Researcher: The target is a bacterial EVE domain-containing protein, or possibly one domain of it.

Its sequence: MPFSFCASLLACCFLSAAPSTFDALLRLMRYWLMKSEPDEASIDDLANAPQHTLPWTGVRNYQARNFMRDTMQVGDGVLFYHSSCPEPGIAGLAQVSSTPYPDPTQFDPKSPYYDAKSTQETPRWMLVDVVFKKKCPLIALAALREHEELADMRVLAKGNRLSITPVSKAEWDFITKRLM

The starting minibinder: QPARSDFSEAELDFFEFMERYGGGLSPARQAWFYYRFRRRQARSGDSSSSDETPEEAYDRFNRRAAQQ

In silico complex, binder last:
Amino acid sequence: MPFSFCASLLACCFLSAAPSTFDALLRLMRYWLMKSEPDEASIDDLANAPQHTLPWTGVRNYQARNFMRDTMQVGDGVLFYHSSCPEPGIAGLAQVSSTPYPDPTQFDPKSPYYDAKSTQETPRWMLVDVVFKKKCPLIALAALREHEELADMRVLAKGNRLSITPVSKAEWDFITKRLM
Amino acid sequence: QPARSDFSEAELDFFEFMERYGGGLSPARQAWFYYRFRRRQARSGDSSSSDETPEEAYDRFNRRAAQQ
């Protein structure tokens, strides 16, 4: 095969890789912090789960639901965060491991997550699975606040009520490479 | 009734949840809900149990239920 012919094939591949505004937005939202109460699901529960994977049930905030339904992609990085507990902080790493699907707890009248307006034909609440990647020594919430590199991190904002927040690549790299 | 004598009220509620709303879930997802249910039931009791995997525990529970 002539050498010039192989070079022409490489040039065609480069020309087909033009970025779009949509691709740029997806690149910016590839990392997440997801809060779990350890009494509901701890990092250890995830590590011991079937196939090291759990469904992210119980989200009833529309913005957090929309992140799971509309923005998350399989392979996105997750900071597994323990909340509403004596020692809040980042307990480990997970990864988004499924496309969105209906949260079954919304249909059960005996569930604390029941929504009477939801039906199996038109479910209001969607979730994703996450898969275990790593347990780390706890990075306490107080410790996160001591780093200027994390000053804009959404979980640290006063009045933050979201259980799912985007994490920048710079924040992700700092946490995973410098603090773990 | 025989079903109630073999299962606690919490176990019957879990079985109803899975029968009514769990059928669209993969076996691994169903086993997760059972694992979390078992952990909550054992939270105030003995923390040590068996070498049984969560999937094996769920299969055993389903076999018990089928005998009713």

What is the site like?

Modeller: It is mostly loops, with some helix and strand. The binder's second helix runs from the target's acidic Asp39, Glu40 and Asp45 across a nonpolar patch around Pro50, Leu54 and Pro55. Its first helix meets the target from Pro104 to Lys110. All structures and outcomes here are computed, and none has been checked by experiment.

Researcher: The binder's Pro54, in the third helix, rests on target Pro50. Would P54Y change binding?

Modeller: Essentially no, by prediction. The tyrosine adds target Ala49, but the first helix loses touch with target Lys110, so gains and losses may cancel.

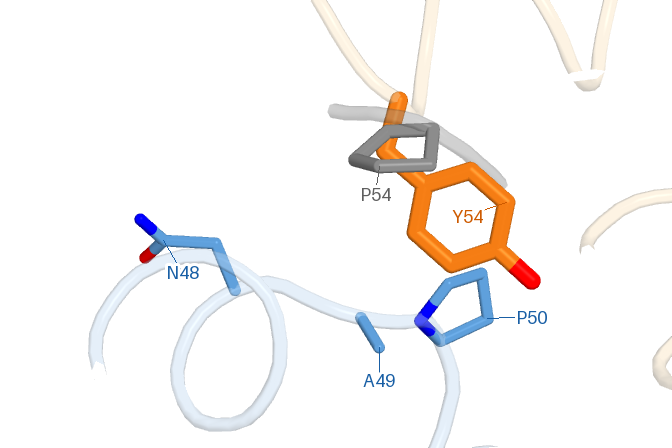
P54Y by target Asn48, Ala49 and Pro50, with the old binder overlaid; old side chains are gray, new ones orange and target residues blue. The close-ups each come from a single predicted structure, whose polar contacts are dashed; the text follows the consensus of the predictions, so the two can differ.

Researcher: In the second helix, binder Arg29 lies against target Pro55 and Tyr101, hydrogen-bonds to that tyrosine and forms a salt bridge with Asp129. Is binding diminished with R29W?

Modeller: Yes, predicted binding falls sharply, and no reliable pose emerges. Tryptophan is bulky and uncharged, so it probably cannot replace those polar links.

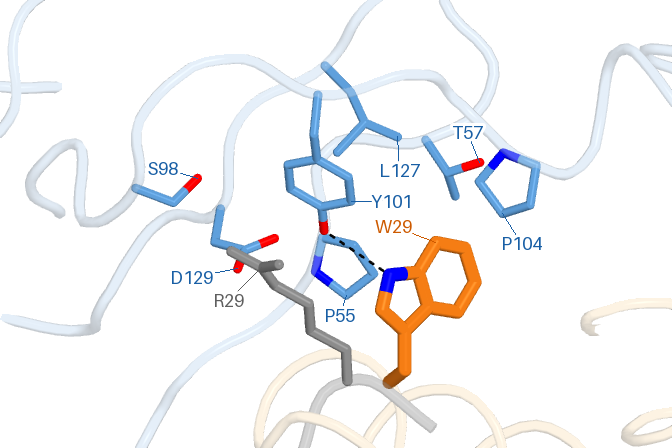
R29W with target residues including Pro55, Tyr101 and Asp129.

Researcher: Assess whether R29F, replacing the same arginine, damages binding.

Modeller: It does, severely in the model, and the pose is again uncertain. A smaller ring fares no better, suggesting that the position needs arginine's charge or hydrogen bonding.

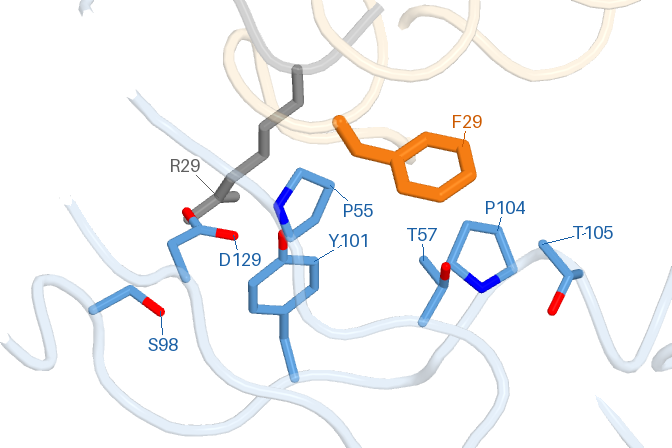
R29F with target residues including Pro55, Tyr101 and Asp129.

Researcher: Binder Glu55, in the third helix, touches target Pro50. Should E55D be avoided?

Modeller: Not necessarily; it is predicted to be neutral. Aspartate only grazes target Asn48, so the longer side chain seems dispensable.

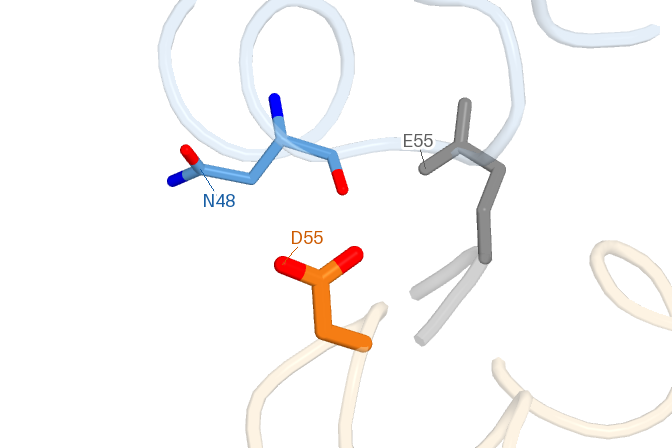
E55D near target Asn48, with the old binder overlaid.

Researcher: Binder Arg39, in the second helix, pairs with target Asp45 and hydrogen-bonds to the backbone of Asp39 and Glu40. How does R39K alter recognition?

Modeller: Predicted recognition improves, and this design becomes the running best. Lysine keeps the salt bridge and bonds to the backbone of target Pro38 and Asp39. Binder Arg43 gains a salt bridge with target Glu40, while binder Arg36 loses its bond to target Thr57. The compact amine may fit this acidic loop better.

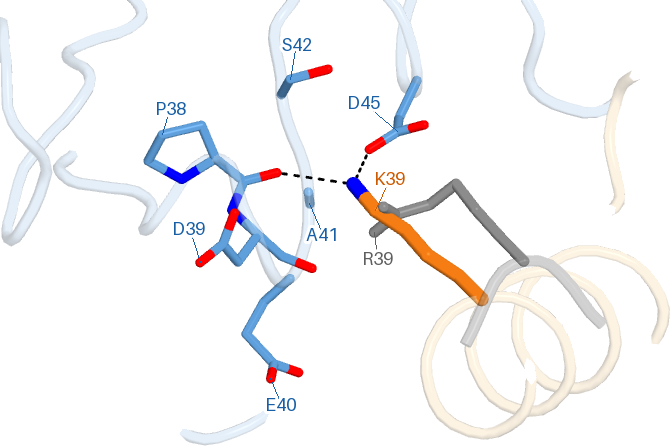
R39K with target residues including Pro38, Asp39, Glu40 and Asp45.

Researcher: Binder Ser44, further along that helix, has no steady target contact. Would S44E bind any differently from the running best?

Modeller: No real difference is expected. Glutamate makes no lasting contact either, which probably explains the tolerance.

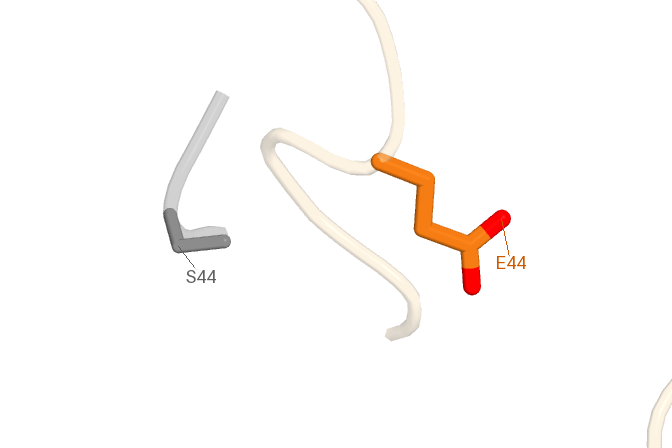
S44E with the old binder overlaid and no target residue close enough to draw.

Researcher: Back to binder Glu55, beside target Pro50. Is binding diminished with E55R?

Modeller: Yes, it is predicted to weaken. Arginine finds no stable partner, and binder Trp32 loses target Pro50. Since aspartate is tolerated, the reversed charge or extra bulk may be responsible.

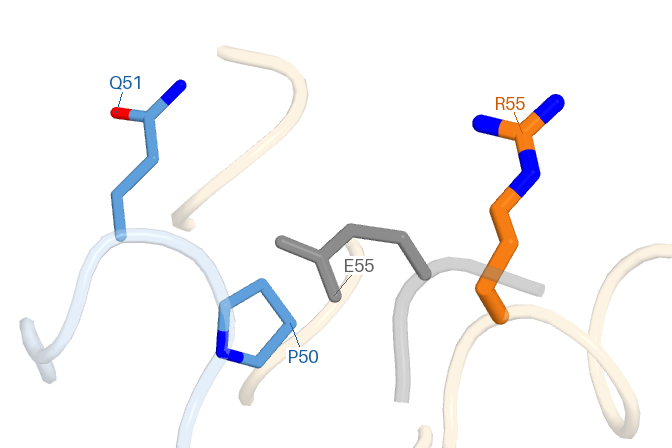
E55R near target Pro50 and Gln51.

Researcher: Binder Ala28, in the second helix, touches target Gln51, while binder Asp51 sits in a loop without steady contacts. Assess whether A28E with D51P damages binding.

Modeller: It doesn't; computed binding is stable. The glutamate reaches target Pro50 as well as Gln51, and the proline stays uninvolved. Some first-helix contacts with target Lys110 go, possibly offsetting any gain.

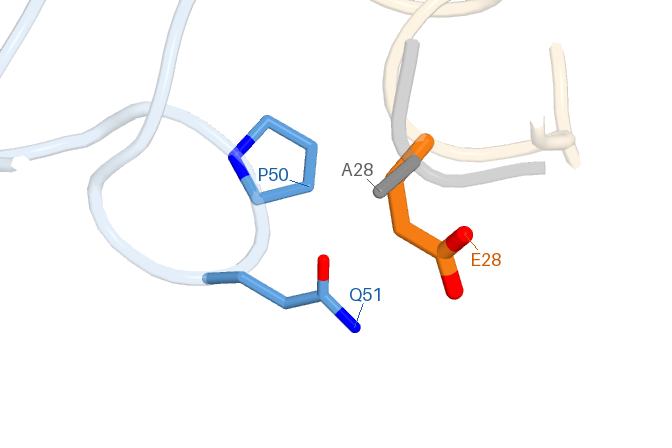
A28E, from the design with D51P, beside target Pro50 and Gln51.

Researcher: In the running best, Arg36 of the second helix forms a salt bridge with target Glu40. Should R36L be avoided?

Modeller: Not necessarily; the predicted effect is neutral. Leucine settles against target Leu54 and Pro55, so nonpolar packing may compensate for the lost salt bridge.

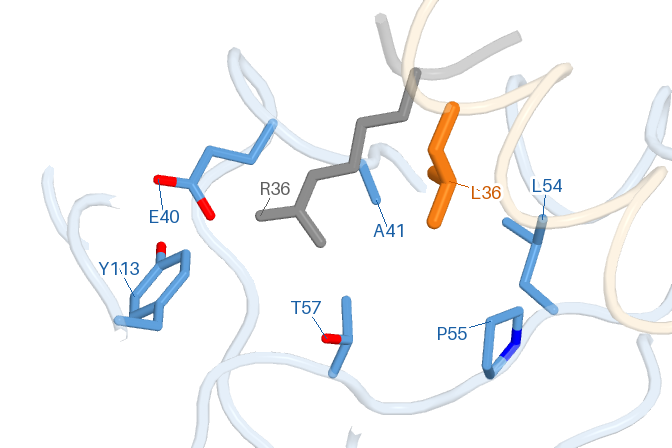
R36L with target residues including Glu40, Leu54 and Pro55.

Researcher: Binder Asp13, in the first helix, pairs with target Lys110. How does D13M alter recognition?

Modeller: It worsens greatly in the prediction. Methionine holds no steady contact, and binder Phe17, Arg29 and Trp32 each lose some packing. The missing charge may matter, but P54Y loses that salt bridge harmlessly, so the contacts don't fully explain the drop.

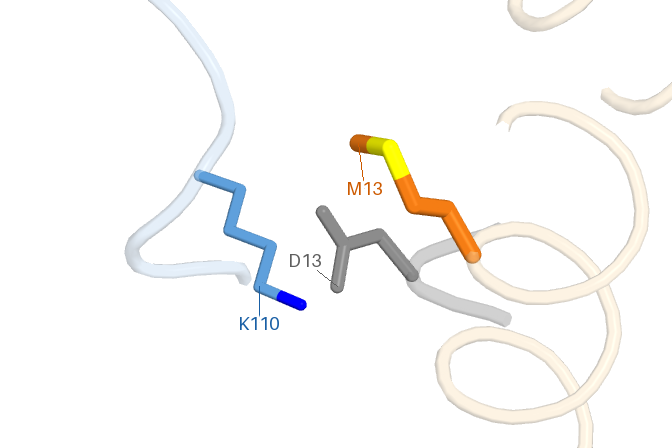
D13M near target Lys110.

Researcher: Phe17, in the binder's first helix, covers target Pro104, Thr105 and Asp108, and binder Arg36 pairs with target Glu40. Would F17N with R36E change binding?

Modeller: Yes, it is modelled as far weaker. Asparagine hydrogen-bonds to target Asp108 but leaves Pro104 and Thr105, while glutamate bonds to target Thr57. Lost ring packing or a new negative charge near the acidic loop could be at fault; this design cannot separate them.

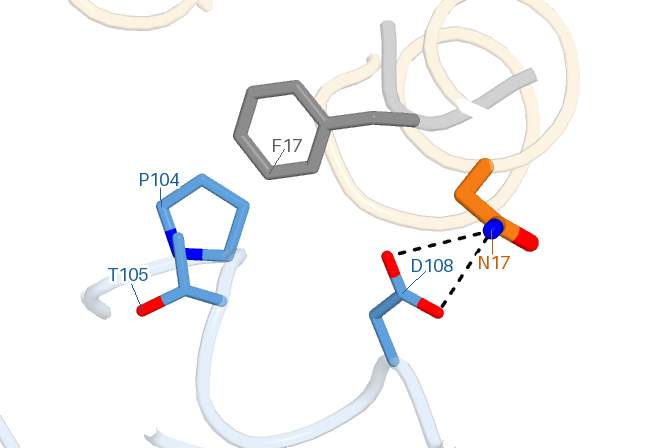
F17N, from the design with R36E, by target Pro104, Thr105 and Asp108.

Researcher: Binder Tyr35, in the second helix, lies on target Asp45 and hydrogen-bonds to it. Binder Arg64, in the third, has no steady contact. Is binding diminished with Y35F and R64Y?

Modeller: No, predicted binding is enhanced, and both swaps join R39K in the running best. Phenylalanine still lies on target Asp45, so the hydroxyl appears unnecessary, and the new tyrosine stays off the target. Binder Tyr21 gains target Gln120 and binder Phe33 gains Thr105, while some contacts with target Lys110 go. Neither swap can be credited alone.

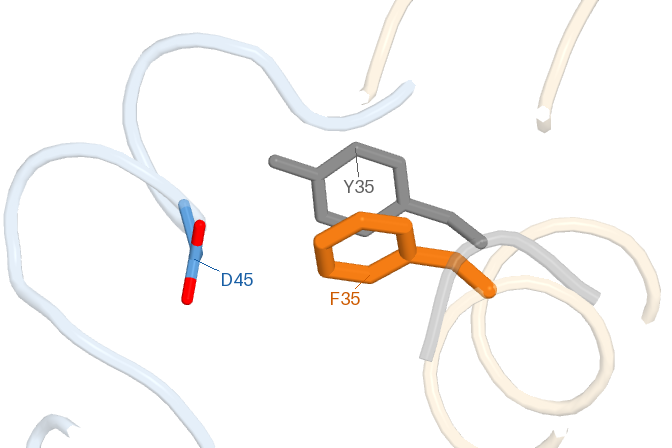
Y35F, from the design with R64Y, beside target Asp45.

Researcher: Binder Arg43, late in the second helix, now touches target Asp39 and pairs with Glu40. Assess whether R43S damages binding.

Modeller: It does; modelled binding suffers. Serine loses both contacts, and binder Arg40 also loses its salt bridge with target Glu40. A long, positive side chain seems to suit this acidic loop.

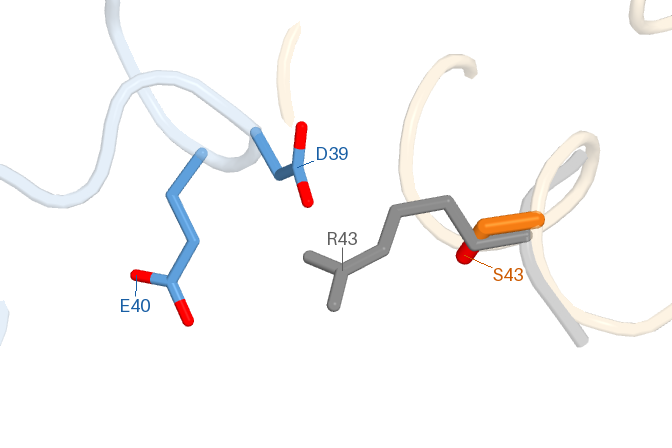
R43S near target Asp39 and Glu40.

Researcher: Binder Ser5 is in a loop without steady contacts, and binder Ala28 touches target Gln51. Should S5G with A28E be avoided?

Modeller: Yes, predicted binding drops. Glycine makes no lasting contact and glutamate keeps target Gln51, but binder Arg40 loses target Glu40 and binder Tyr58 loses Ala49. A28E is tolerated in the earlier pair, but both its partner and the background differ here, so the cause is unclear.

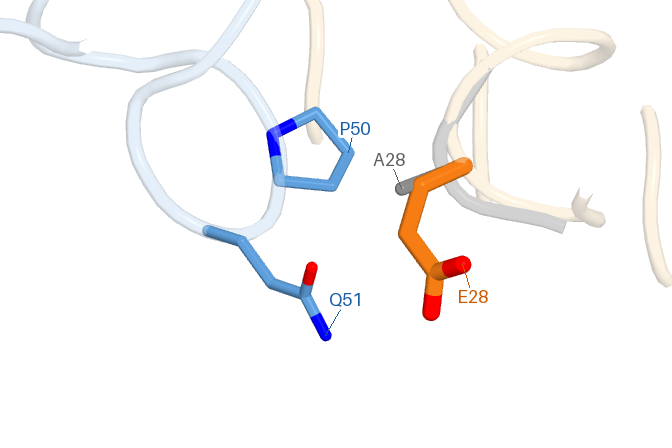
A28E, from the design with S5G, beside target Pro50 and Gln51.

Researcher: Binder Pro2 and Thr53 are loop residues with no steady target contact. How do P2A and T53S together alter recognition?

Modeller: Predicted recognition is unchanged, probably because both replacements also stay out of the interface.

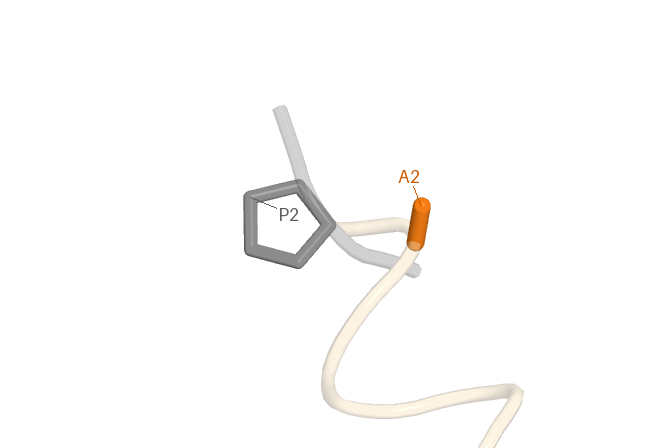
P2A, from the design with T53S, with no target residue close enough to draw.

Researcher: Which design is best overall?

Modeller: The one carrying Y35F, R39K and R64Y. It is predicted to bind far better than the start, with a confidently modelled interface.

Its sequence: QPARSDFSEAELDFFEFMERYGGGLSPARQAWFYFRFRKRQARSGDSSSSDETPEEAYDRFNRYAAQQ

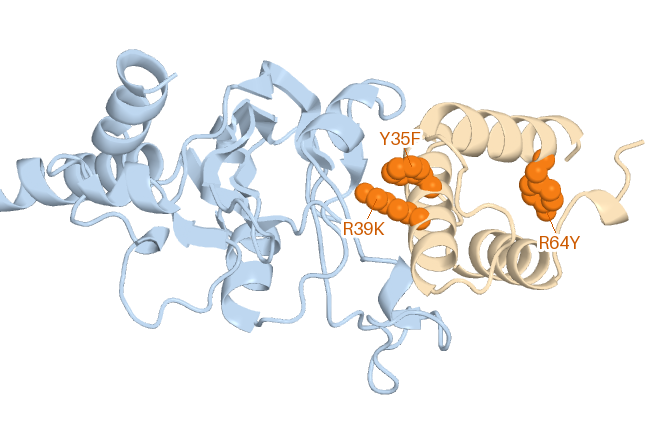
The final complex, target pale blue and binder pale orange, with side chains that differ from the start as orange spheres.

Researcher: What does this target want from a binder?

Modeller: The predictions favor a second helix with positive side chains, the binder's Lys39, Arg40 and Arg43, facing target Asp39, Glu40 and Asp45, and with Arg29 engaging target Tyr101 and Asp129. Binder Trp32 and Phe33 cover the nonpolar patch around target Pro55, though neither is varied here. Phenylalanine suffices at binder position 35, and position 36 accepts arginine or leucine. In the first helix, they favor keeping Asp13 near target Lys110 and, less certainly, Phe17 on target Pro104.

They disfavor aromatic rings at binder position 29, methionine at 13, serine at 43 and arginine at 55, along with the pairs F17N with R36E and S5G with A28E.